Designing a minibinder against RuvC

The target, crossover junction endodeoxyribonuclease RuvC from Sutterellaceae: MSETTRILGIDPGLNRTGFGVIDAVGGKLTVVTAGCIRIPAGDLSERLGTIYRSLSQIIEETKPTVAAAEIVFVNINPRSTLLLGQARGAALTCAAVHNLRVHEFTPSEIKQSAVGTGRATKEQVQMMMGEILGIRGPLQADAADALACAVTCAHTLRLADVTKLGKLQARTGTRSLKTASSRRSAWTQLAQNRNKESK

The starting design, an 87-residue minibinder: MSKEFTEFEKELIEEFEELVEEYSEEKGEKYEVREVRKLRSKKRPNQRILQFTYGAEDSEPERFLITYNGDDVIEKRVGSEEEEEEE

Predicted complex (target, then binder):
């Protein structure tokens, strides 16, 4: 429970790719590094290669074990969605080749984790990254977005650690949440109870 | 300093000084660039690094790195460990 988990957050893009590396120890989060990779204009394959090689260098230098990225949803502009998906594919392939565990989060999950509401603006999320991580100085938007993914991942992993008894309790329940009307809540509580019994 | 920096490097320095000034205004606390160093990595000898040391008065200094090759910026980052190589 007090082990350090090093998480690489990625904000993929064909012109700029943001990255953020944090250490999570229990509930404490610290920044290792965060920044932005500029991808020069050129053929798509060259741009994807730049994303891959640059992230590979960051992974080799910082040695994270986990990667986090935002889920991309198809929207009314399918071309921009496809292009973003290609940049994202290069980034996630890089993480997978380096044997990182990859986690993905919706925009709403990231906003909920960073600001406490899924309806937060992107600017509110970016401002909160500086405050949550104690970053003193200019922080590029792409780096802040990548950090938001990493922070969301850290919170999710900590919640899983704290509630692993709740996941285990889903089948054996020692709480009063066995009523049919509490099935969603009961999954969390039941998992917690099961882990407690296995000790 | 001007003897040691190319025109491109001076542009990068000026750009970062502006960002620090903007940050200072947003926070209502004066942050300043304290030092700029030119570095290069032994692992990546074709890449150059400008390392900025900056911060508020009496506070622990922060670091910001711009990695570039010729006139192309490759990477900008904060909170980096020291990979100090000779200038």
């Amino acid at each position: 429970m007090s082990e350090t988990t090093r998480i690489l957050g990625i904000d993929p893009g064909l012109n700029r790719t943001g990255f953020g590396v944090i250490d999570a120890v229990g509930g404490k989060l610290t920044v290792v590094t965060a920044g932005c990779i500029r991808i020069p204009a050129g053929d798509l394959s060259e741009r994807l290669g730049t994303i891959y090689r640059s992230l590979s260098q960051i992974i080799e230098e910082t040695k994270p074990t986990v990667a986090a990225a935002e889920i991309v949803f198809v929207n009314i502009n399918p071309r921009s969605t496809l292009l973003l998906g290609q940049a994202r594919g290069a980034a996630l392939t890089c993480a997978a080749v380096h044997n990182l565990r990859v986690h993905e989060f919706t925009p709403s999950e990231i906003k909920q984790s960073a600001v406490g509401t899924g309806r937060a603006t992107k600017e509110q999320v970016q401002m909160m990254m500086g405050e949550i991580l104690g970053i003193r100085g200019p922080l590029q938007a792409d780096a802040a977005d990548a950090l938001a993914c990493a922070v969301t991942c850290a919170h999710t992993l900590r919640l899983a650690d704290v509630t692993k008894l709740g996941k285990l309790q889903a089948r054996t329940g020692t709480r009063s949440l066995k009523t049919a009307s509490s099935r969603r809540s009961a999954w969390t509580q039941l998992a917690q109870n099961r882990n407690k019994e296995s000790k | 300093m001007s003897k040691e920096f190319t025109e491109f490097e001076k542009e990068l320095i000026e750009e970062f000084e502006e960002l620090v000034e903007e940050y200072s205004e947003e926070k209502g606390e004066k942050y300043e660039v304290r030092e700029v160093r030119k570095l290069r990595s032994k692992k990546r000898p074709n890449q150059r690094i400008l390392q900025f040391t900056y911060g508020a008065e009496d506070s622990e200094p922060e670091r910001f790195l711009i990695t570039y090759n010729g006139d192309d910026v490759i990477e900008k980052r904060v909170g980096s460990e020291e990979e100090e190589e000779e200038e």

At the site, the binder's fourth strand pairs with the target strand running from Thr33 to Arg38. On one side lie the target's Phe19 and a helix bearing Gln57, Glu60 and Glu61. On the other, the target loop containing Arg136, Gly137 and Pro138 meets the binder's first helix. All structures and changes in binding described here are computed predictions, and none has been observed experimentally.

Each variant is made from, and compared with, the best design so far, called the incumbent. Swaps are always in the binder, and target residues are identified as such.

1. How does Leu19→Phe/Ser59→Asp/Glu62→Tyr fare? It ranks worse, with no reliable binding pose. In the incumbent, Leu19 rests on target Pro138, Glu62 forms a salt bridge with target Arg136, and Ser59 has no lasting contact. Tyrosine cannot keep that charge pair and phenylalanine may crowd the proline, but the effects cannot be separated.

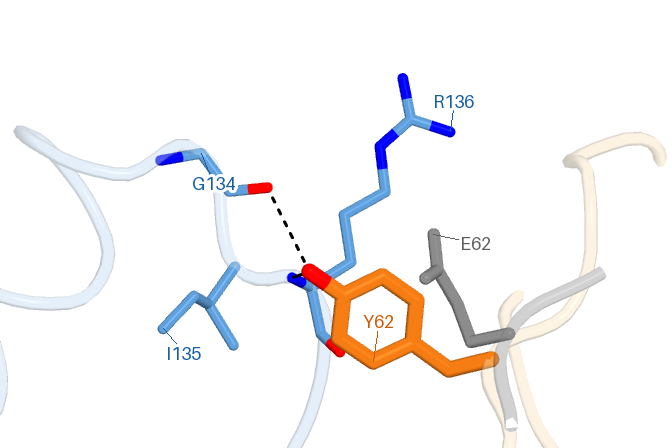
Glu62→Tyr near target Gly134, Ile135 and Arg136, with the old side chain gray, the new one orange and target residues blue. Throughout, dashed lines are the polar contacts of just the one model drawn; the discussion ignores those that don't recur across predictions.

2. What does Glu60→Asp do? The swap is predicted to be tolerated, ranking about level with the incumbent, which stays. Neither side chain holds a steady contact with the target from this loop, so shortening it while keeping its charge plausibly matters little.

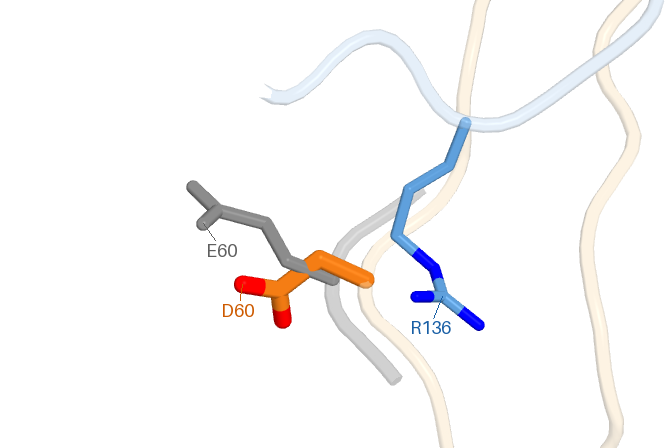
Glu60→Asp near target Arg136.

3. What comes of Tyr23→Phe/Glu60→Phe/Glu83→Gln? This variant ranks far worse, and its placement is uncertain. Tyr23, on the first helix, lies against target Arg136, Gly137 and Pro138 and hydrogen bonds to the glycine's backbone. Phenylalanine lacks the hydroxyl for that bond. The two loop glutamates have no stable target contacts, making position 23 the natural suspect, though it is not tested alone.

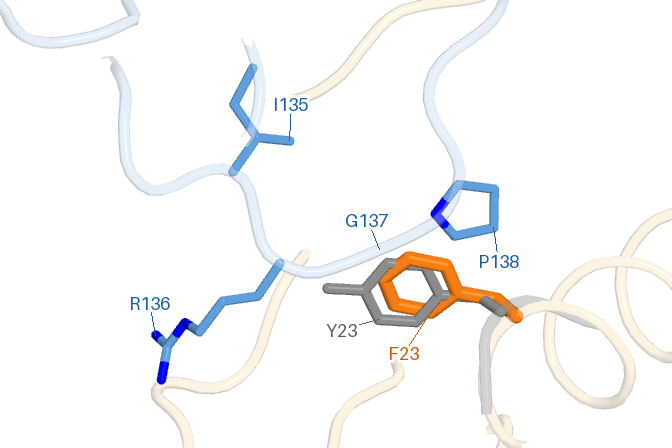
Tyr23→Phe, overlaid on the earlier pose, with target Ile135 to Pro138.

4. Where does Tyr54→Phe/Arg77→Glu rank? Far worse than the incumbent, with no dependable pose. Tyr54, on the second strand, hydrogen bonds to the backbone of target Arg136. Arg77, on the fourth, lies against target Phe19 and pairs with target Glu61. The swaps remove a hydroxyl and put like charges together, and either could contribute.

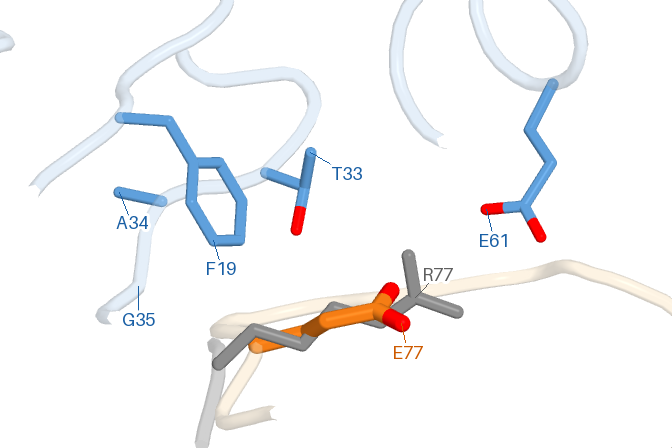
Arg77→Glu, overlaid on the earlier pose, with target Phe19, Thr33 to Gly35 and Glu61.

5. What is the effect of Val78→Gly? It is predicted to be severely damaging, and no convincing complex emerges. Just past the fourth strand, Val78 makes backbone hydrogen bonds to target Thr33 and Ala34 and packs against the alanine. Glycine could form the same bonds, so lost packing and extra flexibility are the likelier causes.

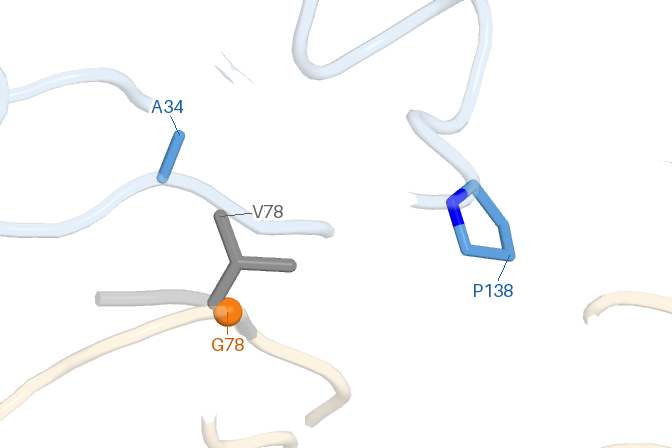
Val78→Gly, overlaid on the earlier pose, with target Ala34 and Pro138.

6. How does Arg77→Gln compare? It ranks far worse and has no trustworthy pose. Glutamine is polar but neutral and shorter, so it cannot reproduce the salt bridge to target Glu61 and may cover target Phe19 less well. This single swap shows that the incumbent depends on the arginine.

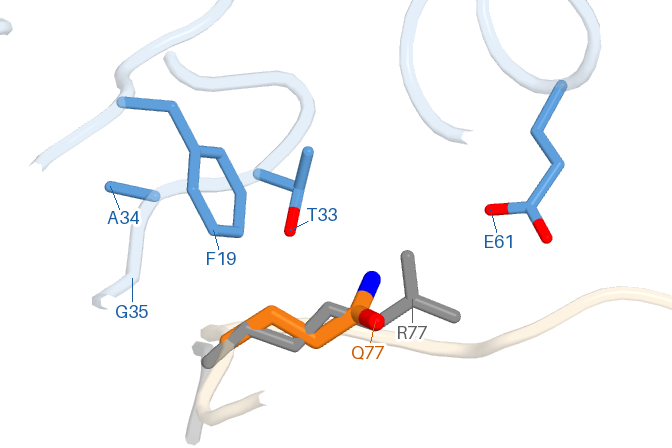
Arg77→Gln, overlaid on the earlier pose, with target Phe19, Thr33 to Gly35 and Glu61.

7. What happens with Leu19→Ile/Ile74→Glu? The pair is predicted to be highly damaging, leaving the binding mode unresolved. Isoleucine branches closer to the backbone than leucine and may fit differently on target Pro138. Ile74 pairs its backbone with target Arg38, and glutamate generally favors strands less. Neither swap can be singled out.

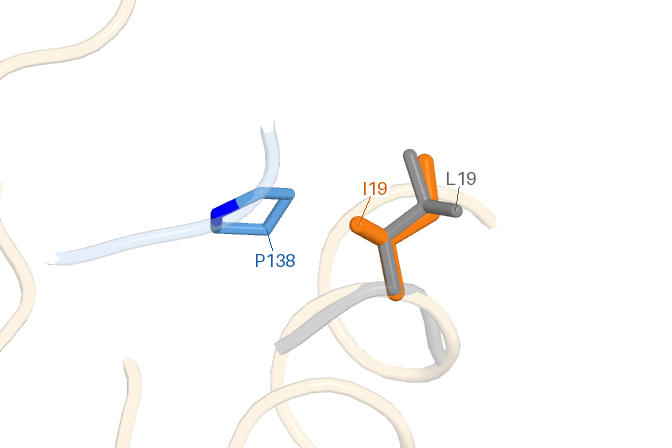
Leu19→Ile, overlaid on the earlier pose, with target Pro138.

8. And Val73→Pro/Glu75→Asp? The variant ranks worse, without a secure pose. Both positions are on the fourth strand, where Val73 only grazes target Arg38 and Glu75 rests on target Phe19. Proline lacks a backbone NH and can distort a strand, while aspartate shortens the side chain. This result alone cannot distinguish the two effects.

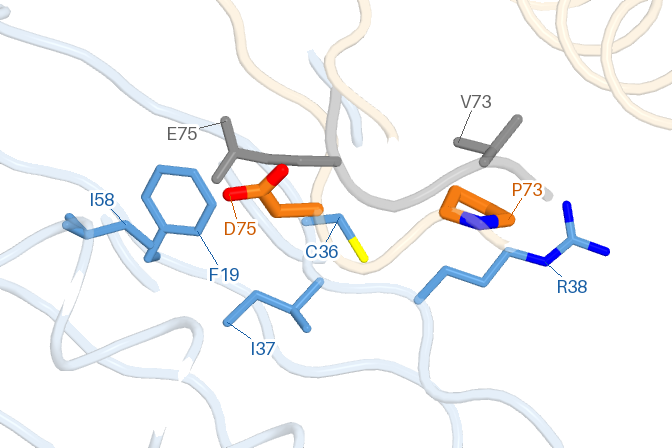
Val73→Pro/Glu75→Asp with target Phe19, Cys36, Ile37, Arg38 and Ile58.

9. What follows from Arg77→Asp? Heavy damage is predicted, and the binder cannot be placed with confidence. A short acid replaces the long, positive side chain that spans target Phe19 and Glu61. As with glutamine and glutamate, the loss of reach and positive charge is a reasonable explanation.

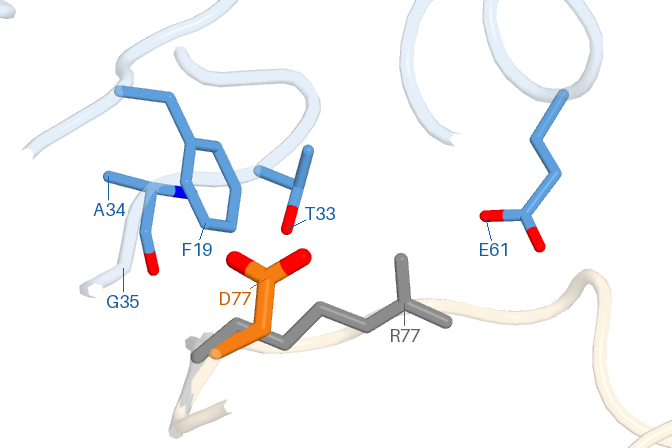
Arg77→Asp, overlaid on the earlier pose, with target Phe19, Thr33 to Gly35 and Glu61.

10. How does Glu75→Asp fare alone? It is predicted to be strongly advantageous and becomes the incumbent. The residue's packing moves from target Phe19 to target Ile37, and the binder's Lys76 gains a backbone hydrogen bond with target Gln140. The shorter side chain may let the strand settle better, although these contacts hardly explain so large a gain. The result also points to proline as the liability in variant 8.

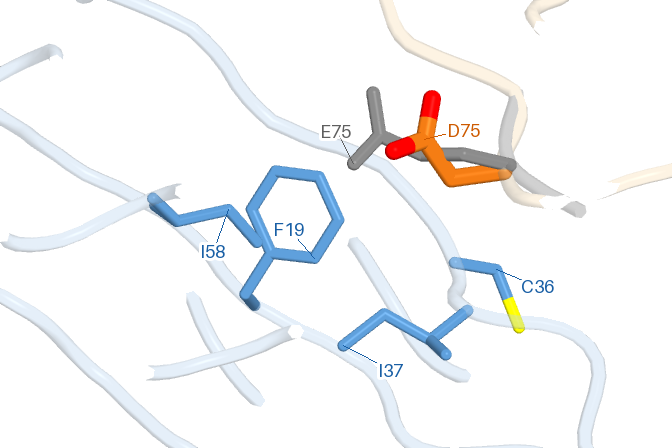
Glu75→Asp with target Phe19, Cys36, Ile37 and Ile58.

11. What about Tyr23→Gly/Arg77→Trp/Val78→Asp? This ranks far worse, with no credible pose. Glycine removes the ring lying on the target's Arg136–Pro138 loop, tryptophan cannot form a salt bridge with target Glu61, and aspartate puts a charge where valine packs on target Ala34. Any of the three might be responsible.

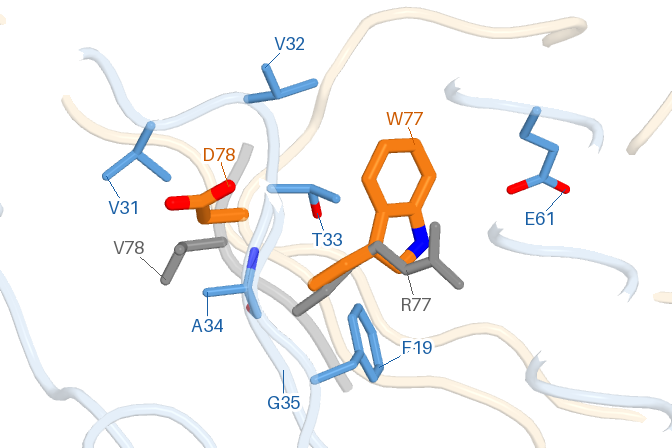
Arg77→Trp/Val78→Asp, overlaid on the earlier pose, with target Phe19, Val31 to Gly35 and Glu61.

12. Where does Arg44→Tyr/Asp72→Glu/Glu82→Ser stand? It ranks better, and all three swaps are carried forward. In the incumbent, loop residue Arg44 packs on target Gln57 and pairs with target Glu60. Tyrosine keeps the packing and replaces the salt bridge with a hydrogen bond. On the fourth strand, Asp72 only brushes target Arg38, whereas the longer glutamate forms a salt bridge with it. The binder's Gln47 also gains a hydrogen bond to target Gln57, while position 82 makes no steady contact in either form. The credit belongs to the set.

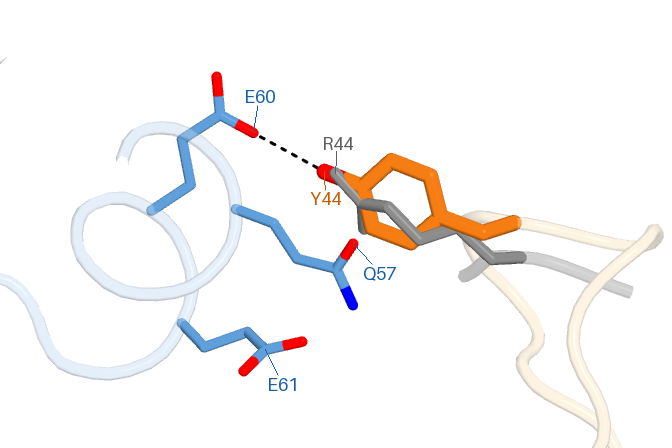
Arg44→Tyr with target Gln57, Glu60 and Glu61.

13. What does Tyr23→Thr do? It is predicted to be damaging. Threonine still touches target Gly137 and Pro138, but loses the packing on target Arg136 and the hydrogen bond to the glycine. The binder's Tyr54 also loses its bond to that arginine's backbone. New contacts from the binder's Glu29 to target Arg136 and Glu62 to target Gly137 apparently do not compensate, suggesting that a hydroxyl on so short a side chain is insufficient.

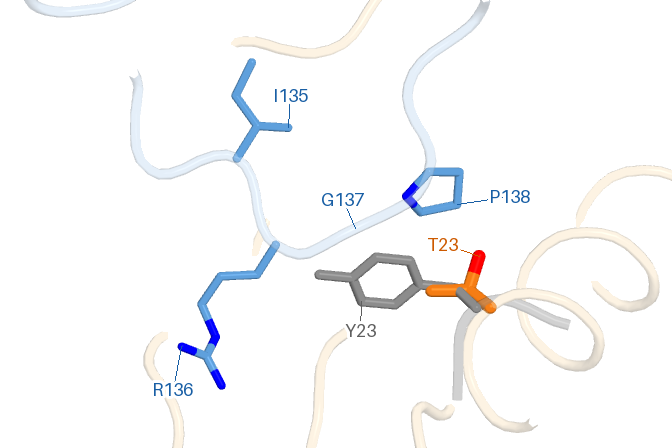
Tyr23→Thr with target Ile135 to Pro138.

14. How does Tyr23→Trp/Phe64→His compare? The pair is predicted to be advantageous and becomes the incumbent. Tryptophan preserves tyrosine's packing and its hydrogen bond to target Gly137, presumably through the ring NH. On the third strand, histidine gives up Phe64's faint contact with target Gln140. Elsewhere in the binder, Val20 gains packing on target Pro138, and Glu15 and Glu29 gain salt bridges to target Arg38 and Arg136, respectively. Tyr54 loses its hold on target Arg136 and Gly137, and Glu72 its bridge to target Arg38. A large ring with a hydrogen bond donor fits the pattern at position 23, but histidine's share is unknown.

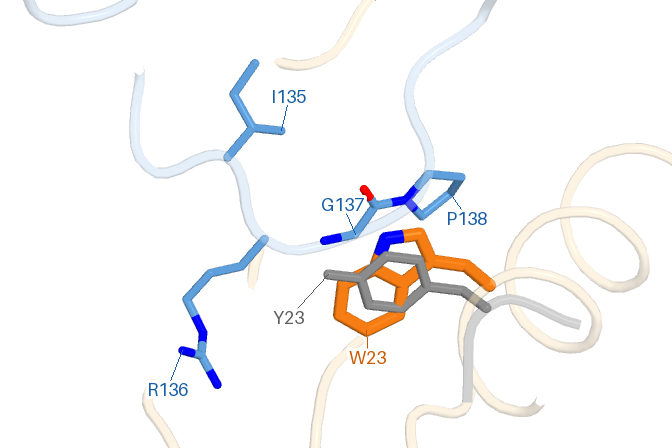
Tyr23→Trp with target Ile135 to Pro138.

15. What is the result of Gln47→Leu/Asp75→Lys? The variant ranks far worse and lacks a reliable pose. Leucine cannot keep Gln47's hydrogen bond to target Gln57. In the incumbent, Asp75 pairs its backbone with target Cys36, forms a salt bridge with target Arg38 and hydrogen bonds to target Gln140. Lysine would probably repel that arginine, though either swap may contribute.

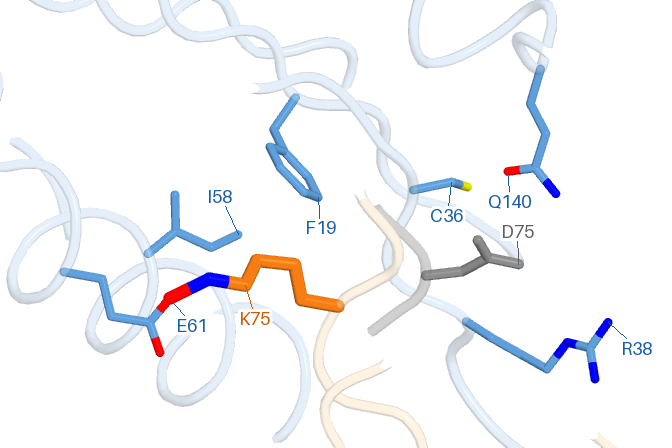
Asp75→Lys with target Phe19, Cys36, Arg38, Ile58, Glu61 and Gln140.

The best design is variant 14, which carries Tyr23→Trp/Arg44→Tyr/Phe64→His/Asp72→Glu/Glu75→Asp/Glu82→Ser. It ranks far better than the start and has a confidently predicted interface.

Its sequence: MSKEFTEFEKELIEEFEELVEEWSEEKGEKYEVREVRKLRSKKYPNQRILQFTYGAEDSEPERHLITYNGDEVIDKRVGSESEEEEE

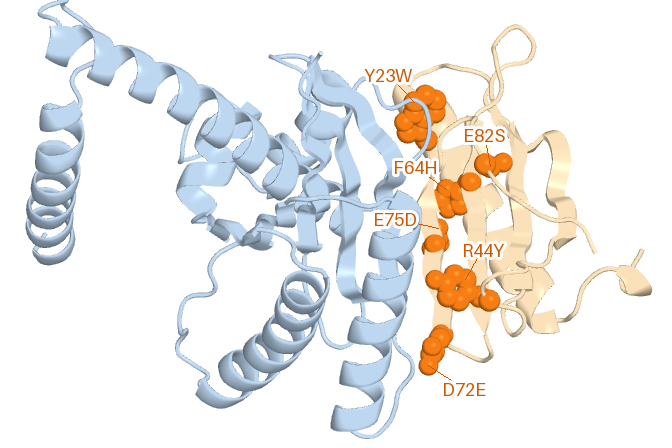
The final complex, with the target pale blue, the binder pale orange and side chains that differ from the start as orange spheres.

For this target, the predictions favor an intact edge strand. In the final model, the binder's Val73, Asp75 and Arg77 pair with the backbones of target Arg38, Cys36 and Ala34, a shift of one residue from the start. Position 75 suits a short acid. The task of covering target Phe19 and pairing with target Glu61, initially Arg77's, now falls to Lys76, so long positive side chains appear useful at both positions.

Against the target's Arg136–Pro138 loop, the predictions favor an aromatic hydrogen bond donor at binder position 23, with Phe16, Leu19, Val20 and Tyr54 around the target proline and Tyr31 beside the arginine. The binder's acids Glu15, Glu29 and Glu72 meet target Arg38, Arg136 and Arg53, respectively, while its polar Tyr44 and Gln47 engage the target helix.

Single swaps argue against a small residue at binder position 23, glutamine or aspartate at 77, and glycine at 78. Proline at 73 and lysine at 75 also look unfavorable, on the less direct evidence of combined swaps.